The site on ribosomal silencing factor RsfS poses a problem of mixed chemistry. Its strands and helices present aromatic and aliphatic side chains among charged groups and loops, so a binder must cover nonpolar surface while compensating any polar group that it takes away from water.

The target sequence is: MPSTPKPLSQPRTRKRATSTPAHALAAQAVDAVLDKKAVDVVVMDMRDVSGVADFFVICTGESDRQIKAVAEAVREQVREASGELPWHTEGLDHLQWVLLDYVDVVVHVFEAEKRAFYDLERLWGDAPSEPVPEGGRAADIALLRRASAAETAG

The binder is a nanobody, starting from: EVQLVESGGGLVQPGGSLRLSCAASGFTFAFFTMSWVRQAPGKGLEWVADITMNGKTTYYVDSVKGRFTISRDNAKKSLYLQMNSLRAEDTAVYYCAREAFPDGRPGDVDHRGQGTLVTVSS

Predicted starting complex, target first:
């Protein structure tokens, strides 16, 4: 007897007005990983090189517990900010490389040795990349800001 | 659900060509190394070729080098095998294979499709 739990309420799955813009989704992910103290946070602009995503967000956790906490924070905070959920996740069994795929944005939470070994930044080295500066947030990432209408006066 | 669906097999004469395709779904295709493996009648699985995530580096078993070309299209979530100068010993069921996500274990095939039969015969 499949008496599986019914949803308590039916979300309007196909009726969201628009998908979250990719730069906003990436910004939410960046701030989420920073809240859990992930290190070496980098954004890569994949729009001209991959054909499958607009941005990668890559970061490092220093333990399996931190990697799990970072991945969970991304999932929870992105859901709260924009209602987006990853359509697919990999790596939660071993917590050495966790991948959260939001279609337009892919978030990568690595253990340091696996990050160096797979070296996604070199593998897609034609993509522009920008590290989050020390003490910074998503707002400090130029790749994630809209083009400034007020180019610097000089 | 991970799905890998092969197509393009058939009967071809020696010296002929075939192009195999594999449609992938249910996983983030671009972040898996993909392979073709084959099983000749009465034999075990043989690795044929693999291709890195970004499609730029390929590896082949010696018996197919120069004749087969593996490629992928990450936007279409598809894997291909162009097979030229086919020989009778290439007769096999060809499987599209996904290597395990490289999260701390050595990569082995963790999923394969049901295969497509290639028969090379006069």
């Amino acid at each position: 007897m499949p008496s599986t739990p019914k949803p308590l309420s039916q979300p309007r799955t196909r009726k969201r007005a628009t998908s979250t813009p990719a730069h906003a989704l990436a910004a939410q992910a960046v701030d989420a990983v920073l809240d859990k103290k992930a290190v070496d946070v980098v954004v890569m602009d994949m729009r001209d090189v991959s054909g499958v995503a607009d941005f990668f967000v890559i970061c490092t956790g220093e333990s399996d517990r931190q990697i799990k906490a970072v991945a969970e924070a991304v999932r929870e905070q992105v859901r709260e900010a924009s209602g987006e959920l990853p359509w697919h996740t990999e790596g939660l069994d071993h917590l050495q490389w966790v991948l959260l795929d939001y279609v337009d944005v892919v978030v990568h939470v690595f253990e340091a040795e696996k990050r160096a070994f797979y070296d996604l930044e070199r593998l897609w080295g034609d993509a522009p990349s920008e590290p989050v500066p020390e003490g910074g947030r998503a707002a400090d990432i130029a790749l994630l800001r809209r083009a400034s209408a007020a180019e610097t006066a000089g | 659900e991970v799905q890998l669906v092969e197509s393009g097999g058939g009967l071809v004469q020696p010296g002929g060509s075939l192009r195999l395709s594999c449609a992938a779904s249910g996983f983030t295709f671009a972040f898996f190394t993909m392979s073709w493996v084959r099983q000749a009648p009465g034999k075990g699985l043989e690795w044929v070729a693999d291709i890195t995530m970004n499609g730029k580096t390929t590896y082949y078993v010696d018996s197919v080098k120069g004749r087969f070309t593996i490629s992928r299209d990450n936007a279409k979530k598809s894997l291909y095998l162009q097979m030229n100068s086919l020989r009778a010993e290439d007769t096999a069921v060809y499987y599209c294979a996904r290597e395990a996500f490289p999260d701390g274990r050595p990569g082995d095939v963790d999923h394969r499709g049901q295969g497509t039969l290639v028969t090379v015969s006069s």

Structures and effects on binding all come from a prediction model and are best read as plausible estimates, since none has been measured. Each mutant is made from, and compared with, the best design so far, called the baseline. Residues are numbered sequentially along each chain, not by an antibody scheme, and all mutations are in the binder.

## F27P

F27P, in CDR1, makes the modelled interaction far weaker. The original phenylalanine rests against target H88, whereas the mutant cannot be placed reliably on the target. Proline removes both the aromatic ring and the backbone NH, and it restricts the loop's shape, so either a lost contact or a distorted CDR1 could be responsible. F27 stays.

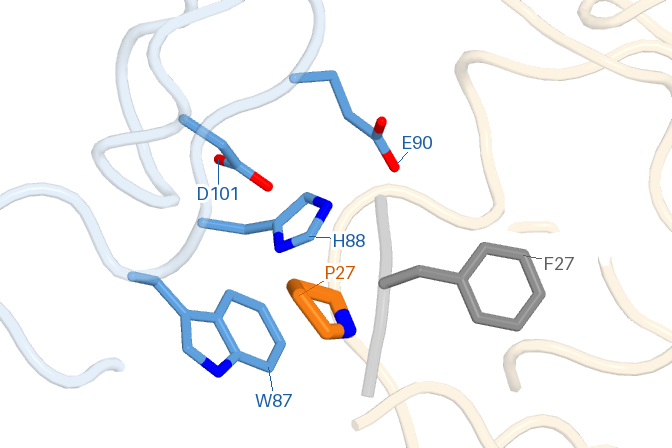
F27P, with the old side chain gray, the new one orange, and target W87, H88, E90 and D101 blue. Dashes in these pictures mark polar contacts in a single prediction; some don't hold up in repeat predictions, and the text doesn't count them.

## F31N and P102R

With F31N in CDR1 and P102R in CDR3, the nanobody is far less likely to bind, by the model. In the baseline, binder F31 occupies a largely hydrophobic pocket formed by target F56, W97, L99, V106, H108 and W124, while binder P102 lies against target W97 and Y118. The mutant has no dependable pose and is set aside. Both mutations bring polar groups toward nonpolar surface, a plausible cost, but their shares cannot be separated.

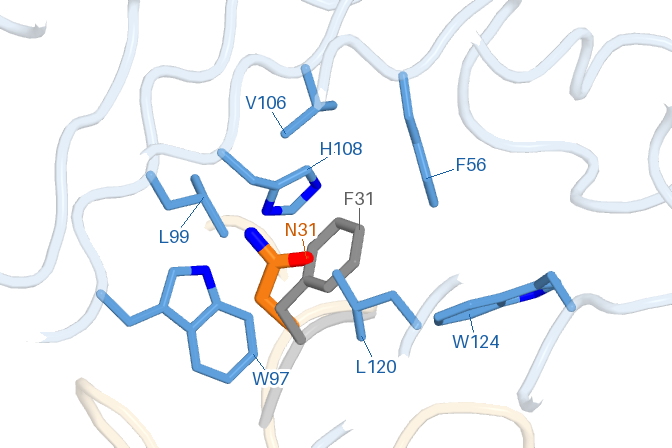
F31N, laid onto the baseline pose among target F56, W97, L99, V106 and H108.

## F31Y

The predicted effect of F31Y alone is strongly negative. Tyrosine adds only a hydroxyl to the ring in the pocket, yet the model no longer settles on a convincing complex. The pocket probably lacks the room or the hydrogen-bond partner that a buried hydroxyl needs. The baseline is unchanged.

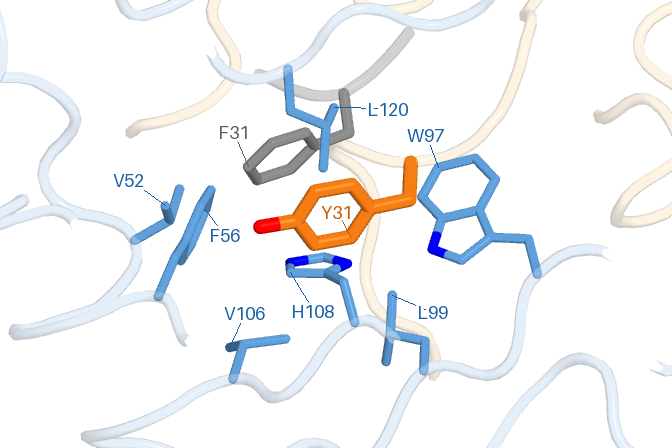
F31Y, surrounded by target V52, F56, W97, L99, V106, H108 and L120.

## P102G

P102G is far superior by the score and becomes the baseline. Proline's packing against target W97 and Y118 gives way to hydrogen bonds from the glycine backbone to target K114 and Y118. The backbones of binder D103 and G104 also bond to that tyrosine. Glycine presumably lets CDR3 turn its peptide groups toward these helical residues, which would more than repay the lost packing.

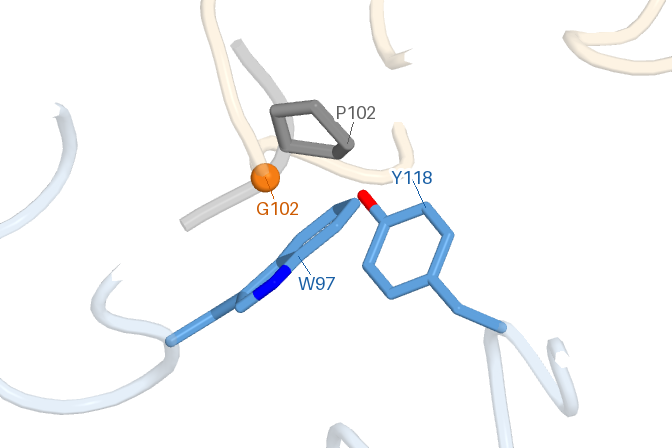
P102G beside target W97 and Y118.

## F31V and N54G

Combining F31V with N54G in CDR2 leaves the modelled interaction about the same. Valine reaches only target W97 and L99, a small part of the pocket, and glycine just grazes target L123, where asparagine had packed. Binder G102 also loses its bond to target K114. These losses do not explain the even result, though it suggests that a smaller nonpolar residue is tolerable in the pocket. Neither mutation is kept.

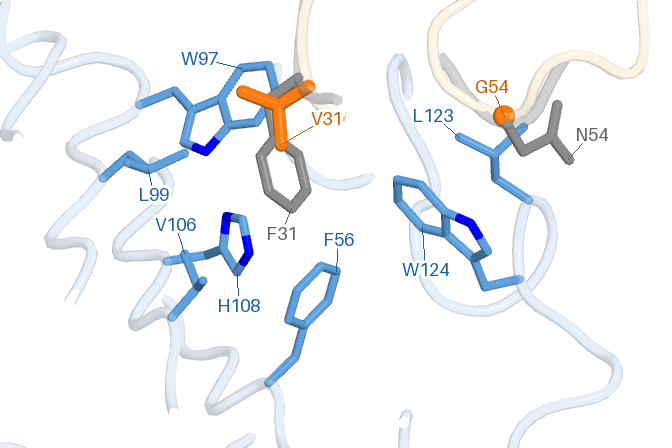
F31V and N54G with target F56, W97, L99, L123 and W124.

## T28S and F31L

T28S and F31L together make the modelled interaction stronger, and both enter the baseline. Serine keeps threonine's hydrogen bond to target D101 but gives up its packing there and on target L99. Leucine covers target F56, L99, V106 and H108, a narrower patch than phenylalanine does.

Elsewhere, binder framework residue N74 meets target G51, and the backbone of binder F101 bonds to target H94. Binder G102 and D103 lose their backbone bonds to the helical patch. Smaller CDR1 side chains may let the nanobody settle differently, but neither mutation can be credited alone.

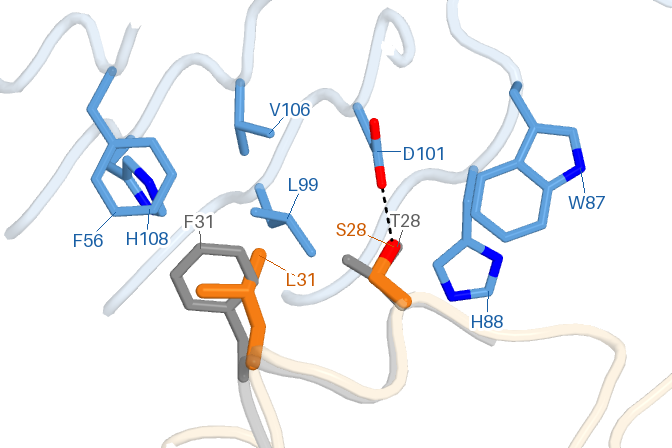
F31L and T28S near target F56, L99, D101, V106 and H108.

## F32H and D103S

The mutant carrying F32H in CDR1 and D103S in CDR3 is more likely to bind, by the model, and is the new baseline. Histidine scarcely reaches target E90, against which phenylalanine had packed. Where aspartate only brushed target K114 and Y118, the serine backbone hydrogen-bonds to both, and binder G102 regains its bond to that lysine. The gain could reflect a better seated CDR3, less nonpolar surface against a carboxylate, or both.

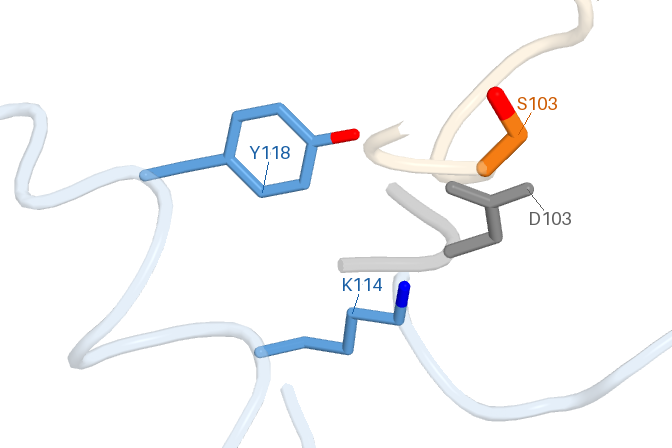
D103S next to target K114 and Y118.

## G102M

G102M is inferior by the score, so glycine remains. Methionine leans on target H94 in place of glycine's backbone bond to target K114. Binder F101 loses its contact with target G91 and its bond to target H94, and binder M53 parts from target Y118. A new salt bridge between binder K56 and target D126 does not make up the difference. As with proline, a side chain here seems to hinder the loop's preferred fit.

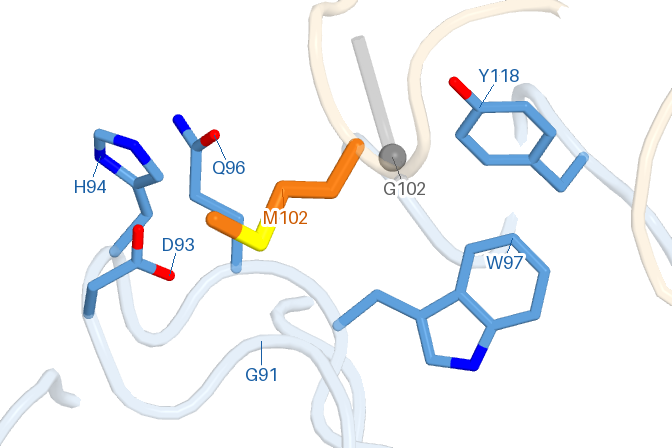
G102M among target G91, D93, H94, Q96, W97 and Y118.

## S28L and G102M

When S28L accompanies G102M, the predicted effect is strongly negative, and the pair is dropped. Leucine touches target R14 and V106 but cannot supply serine's hydrogen bond to target D101. Methionine spreads over target H94, Q96, W97, K114 and Y118, again without glycine's backbone bond. Binder F27, L31 and M53 lose contact with target H88, V106 and Y118, respectively. The setback exceeds that of G102M alone, suggesting that leucine adds a cost of its own.

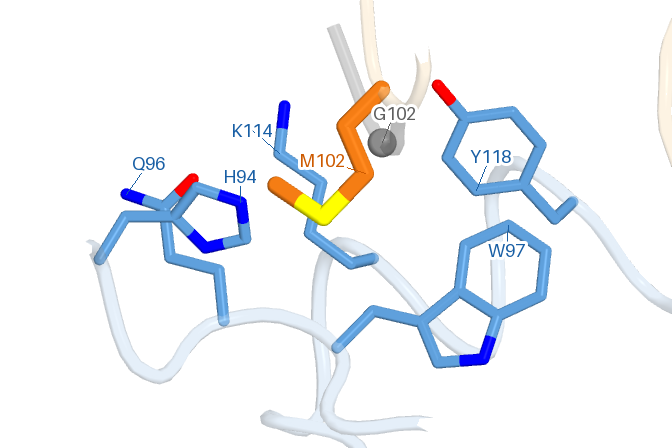
G102M with target H94, Q96, W97, K114 and Y118.

## H111I

H111I, at the end of CDR3, is essentially neutral in the model and is not adopted. Neither histidine nor isoleucine holds a lasting contact with the target, so the added hydrophobicity apparently has nothing to act on.

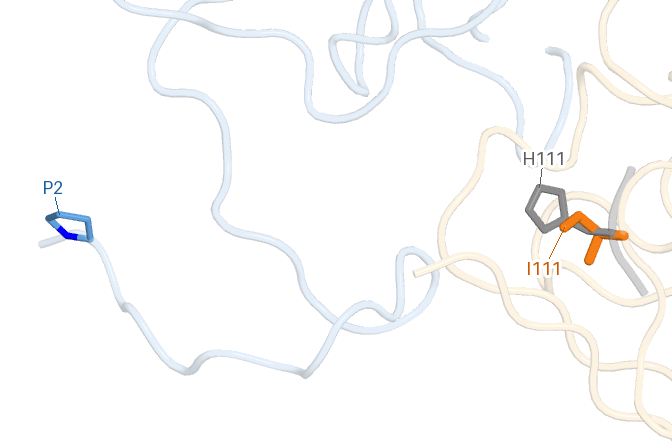
H111I, shown with target P2.

## M53I and E99I

The modelled interaction gets much weaker with M53I in CDR2 and E99I in CDR3, and both are discarded. Methionine spans target W97, Y118, L120 and L123, whereas the shorter, branched isoleucine meets target L123 and W124. The nanobody shifts, separating binder A30 from target V52 and breaking the backbone bonds from binder F101 and S103 to target H94 and K114, respectively. Lost reach is one likely cause. Binder residue 99 has no stable target contact in either form, but it could matter by shaping CDR3.

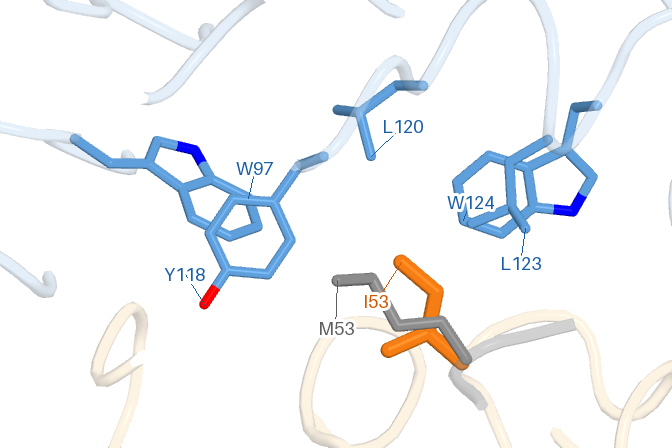
M53I beside target W97, Y118, L120, L123 and W124.

## K56R

By the score, K56R in CDR2 is level with the baseline, which keeps its lysine. Arginine forms a salt bridge with target D126, which lysine hardly reaches. Such a pair at an interface's edge may gain little, because water already solvates both charges well.

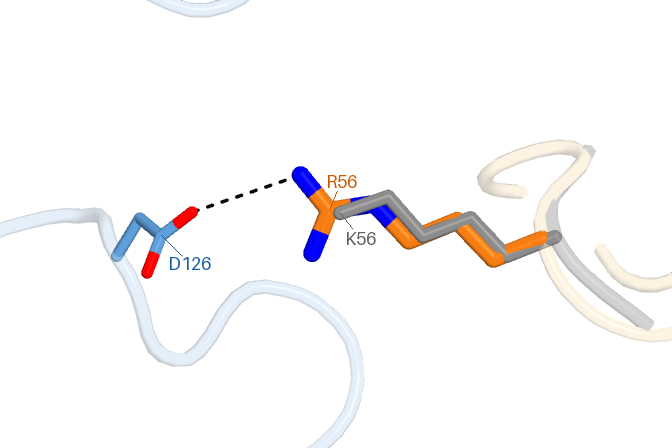
K56R and target D126.

## S28Y

S28Y makes the nanobody less likely to bind, by the model, and is not retained. Tyrosine lies against target V52, D101 and V106 and bonds to the backbone of target A53, but serine's bond to target D101 disappears. Binder F27, A30 and L31 also lose their respective contacts with target H88, V52 and V106. Like leucine, this larger residue appears to make its contacts at its neighbours' expense.

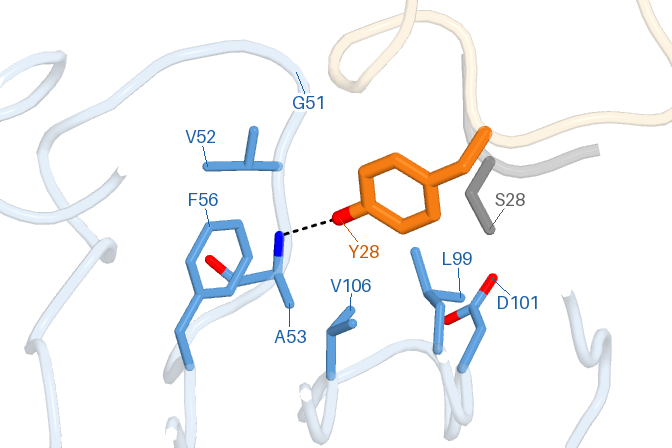
S28Y among target V52, A53, D101 and V106.

## M53V and S103R

M53V with S103R is far inferior by the score, leaving the baseline in place. Valine, like isoleucine, contacts target L123 and W124 and abandons target W97, Y118 and L120. Arginine preserves the backbone bonds to target K114 and Y118 and adds packing on target H94. Binder H32 now meets target E90, while binder N74 leaves target G51. The recurring pattern points to the loss of methionine, although a penalty from arginine cannot be excluded.

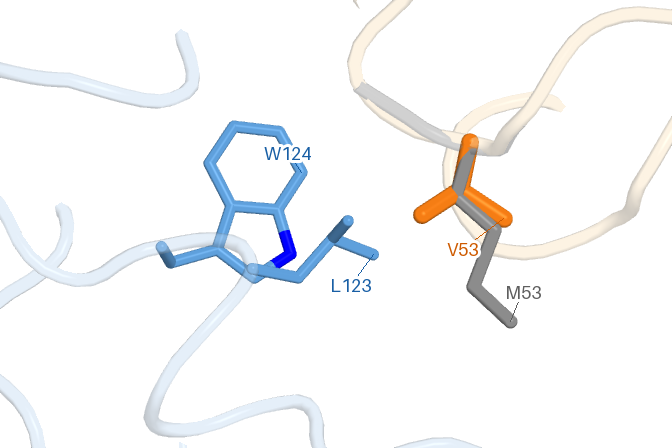
M53V near target L123 and W124, with the old binder laid onto the new pose.

## A30R and F101Y

A30R in CDR1 and F101Y in CDR3 have a large negative predicted effect, and neither is carried forward. Arginine keeps alanine's contact with target V52, bonds to the backbones of target V52 and V103, and forms a salt bridge with target D101. Tyrosine still covers target E90, W97 and L99 and bonds to the tryptophan, but lacks phenylalanine's packing on target G91 and backbone bond to target H94.

The pose moves, bringing binder T52 onto target L123 and pairing binder K56 with target D126. Meanwhile binder F27, L31 and M53 come away from target H88, H108 and Y118, respectively. The new polar bonds seem not to repay the disturbed packing, and either mutation could be the cause.

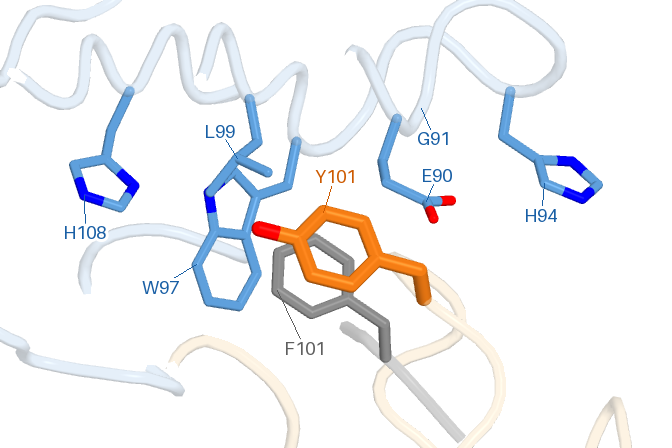
F101Y with target E90, G91, H94, W97, L99 and H108.

## The design and its site

The best design carries T28S, F31L, F32H, P102G and D103S, and its modelled interaction is far stronger than that of the start.

Its sequence is: EVQLVESGGGLVQPGGSLRLSCAASGFSFALHTMSWVRQAPGKGLEWVADITMNGKTTYYVDSVKGRFTISRDNAKKSLYLQMNSLRAEDTAVYYCAREAFGSGRPGDVDHRGQGTLVTVSS

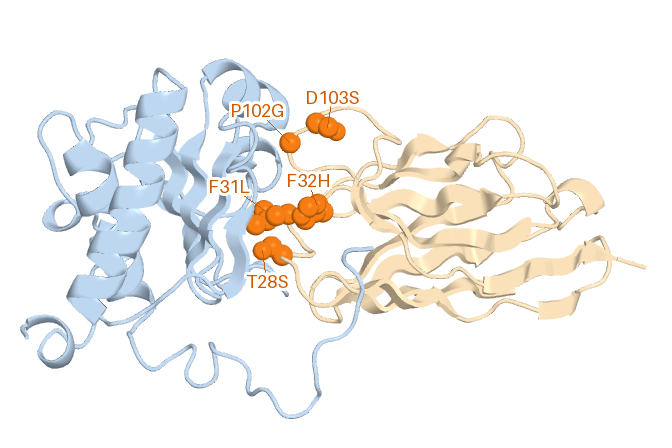
The whole final complex, with the target pale blue, the binder pale orange, and side chains that differ from the start as orange spheres.

In this confidently predicted interface, binder L31, M53 and F101 form the nonpolar core. The predictions favor a hydrophobic residue without a polar tip at 31, facing target F56, L99, V106 and H108. They also favor methionine's reach at 53, across target W97, Y118, L120 and L123, and phenylalanine at 101, over target W97 and L99, though both preferences rest on paired mutations.

Around this core, binder F27 lies against target H88, and a small hydroxyl-bearing residue at 28 bonds to target D101. Binder G26 and N54 hydrogen-bond to target H88 and the L123 backbone, respectively, and binder R98 pairs with target E90. In CDR3, the model favors a small, flexible glycine-serine-glycine stretch at 102 to 104, whose backbone engages target K114 and Y118.

The predictions argue against proline at binder positions 27 and 102, bulk at 28 and 102, polar groups at 31 and, more tentatively, β-branched residues at 53. They give little reason to add a salt bridge or hydrogen bond at the price of the core packing.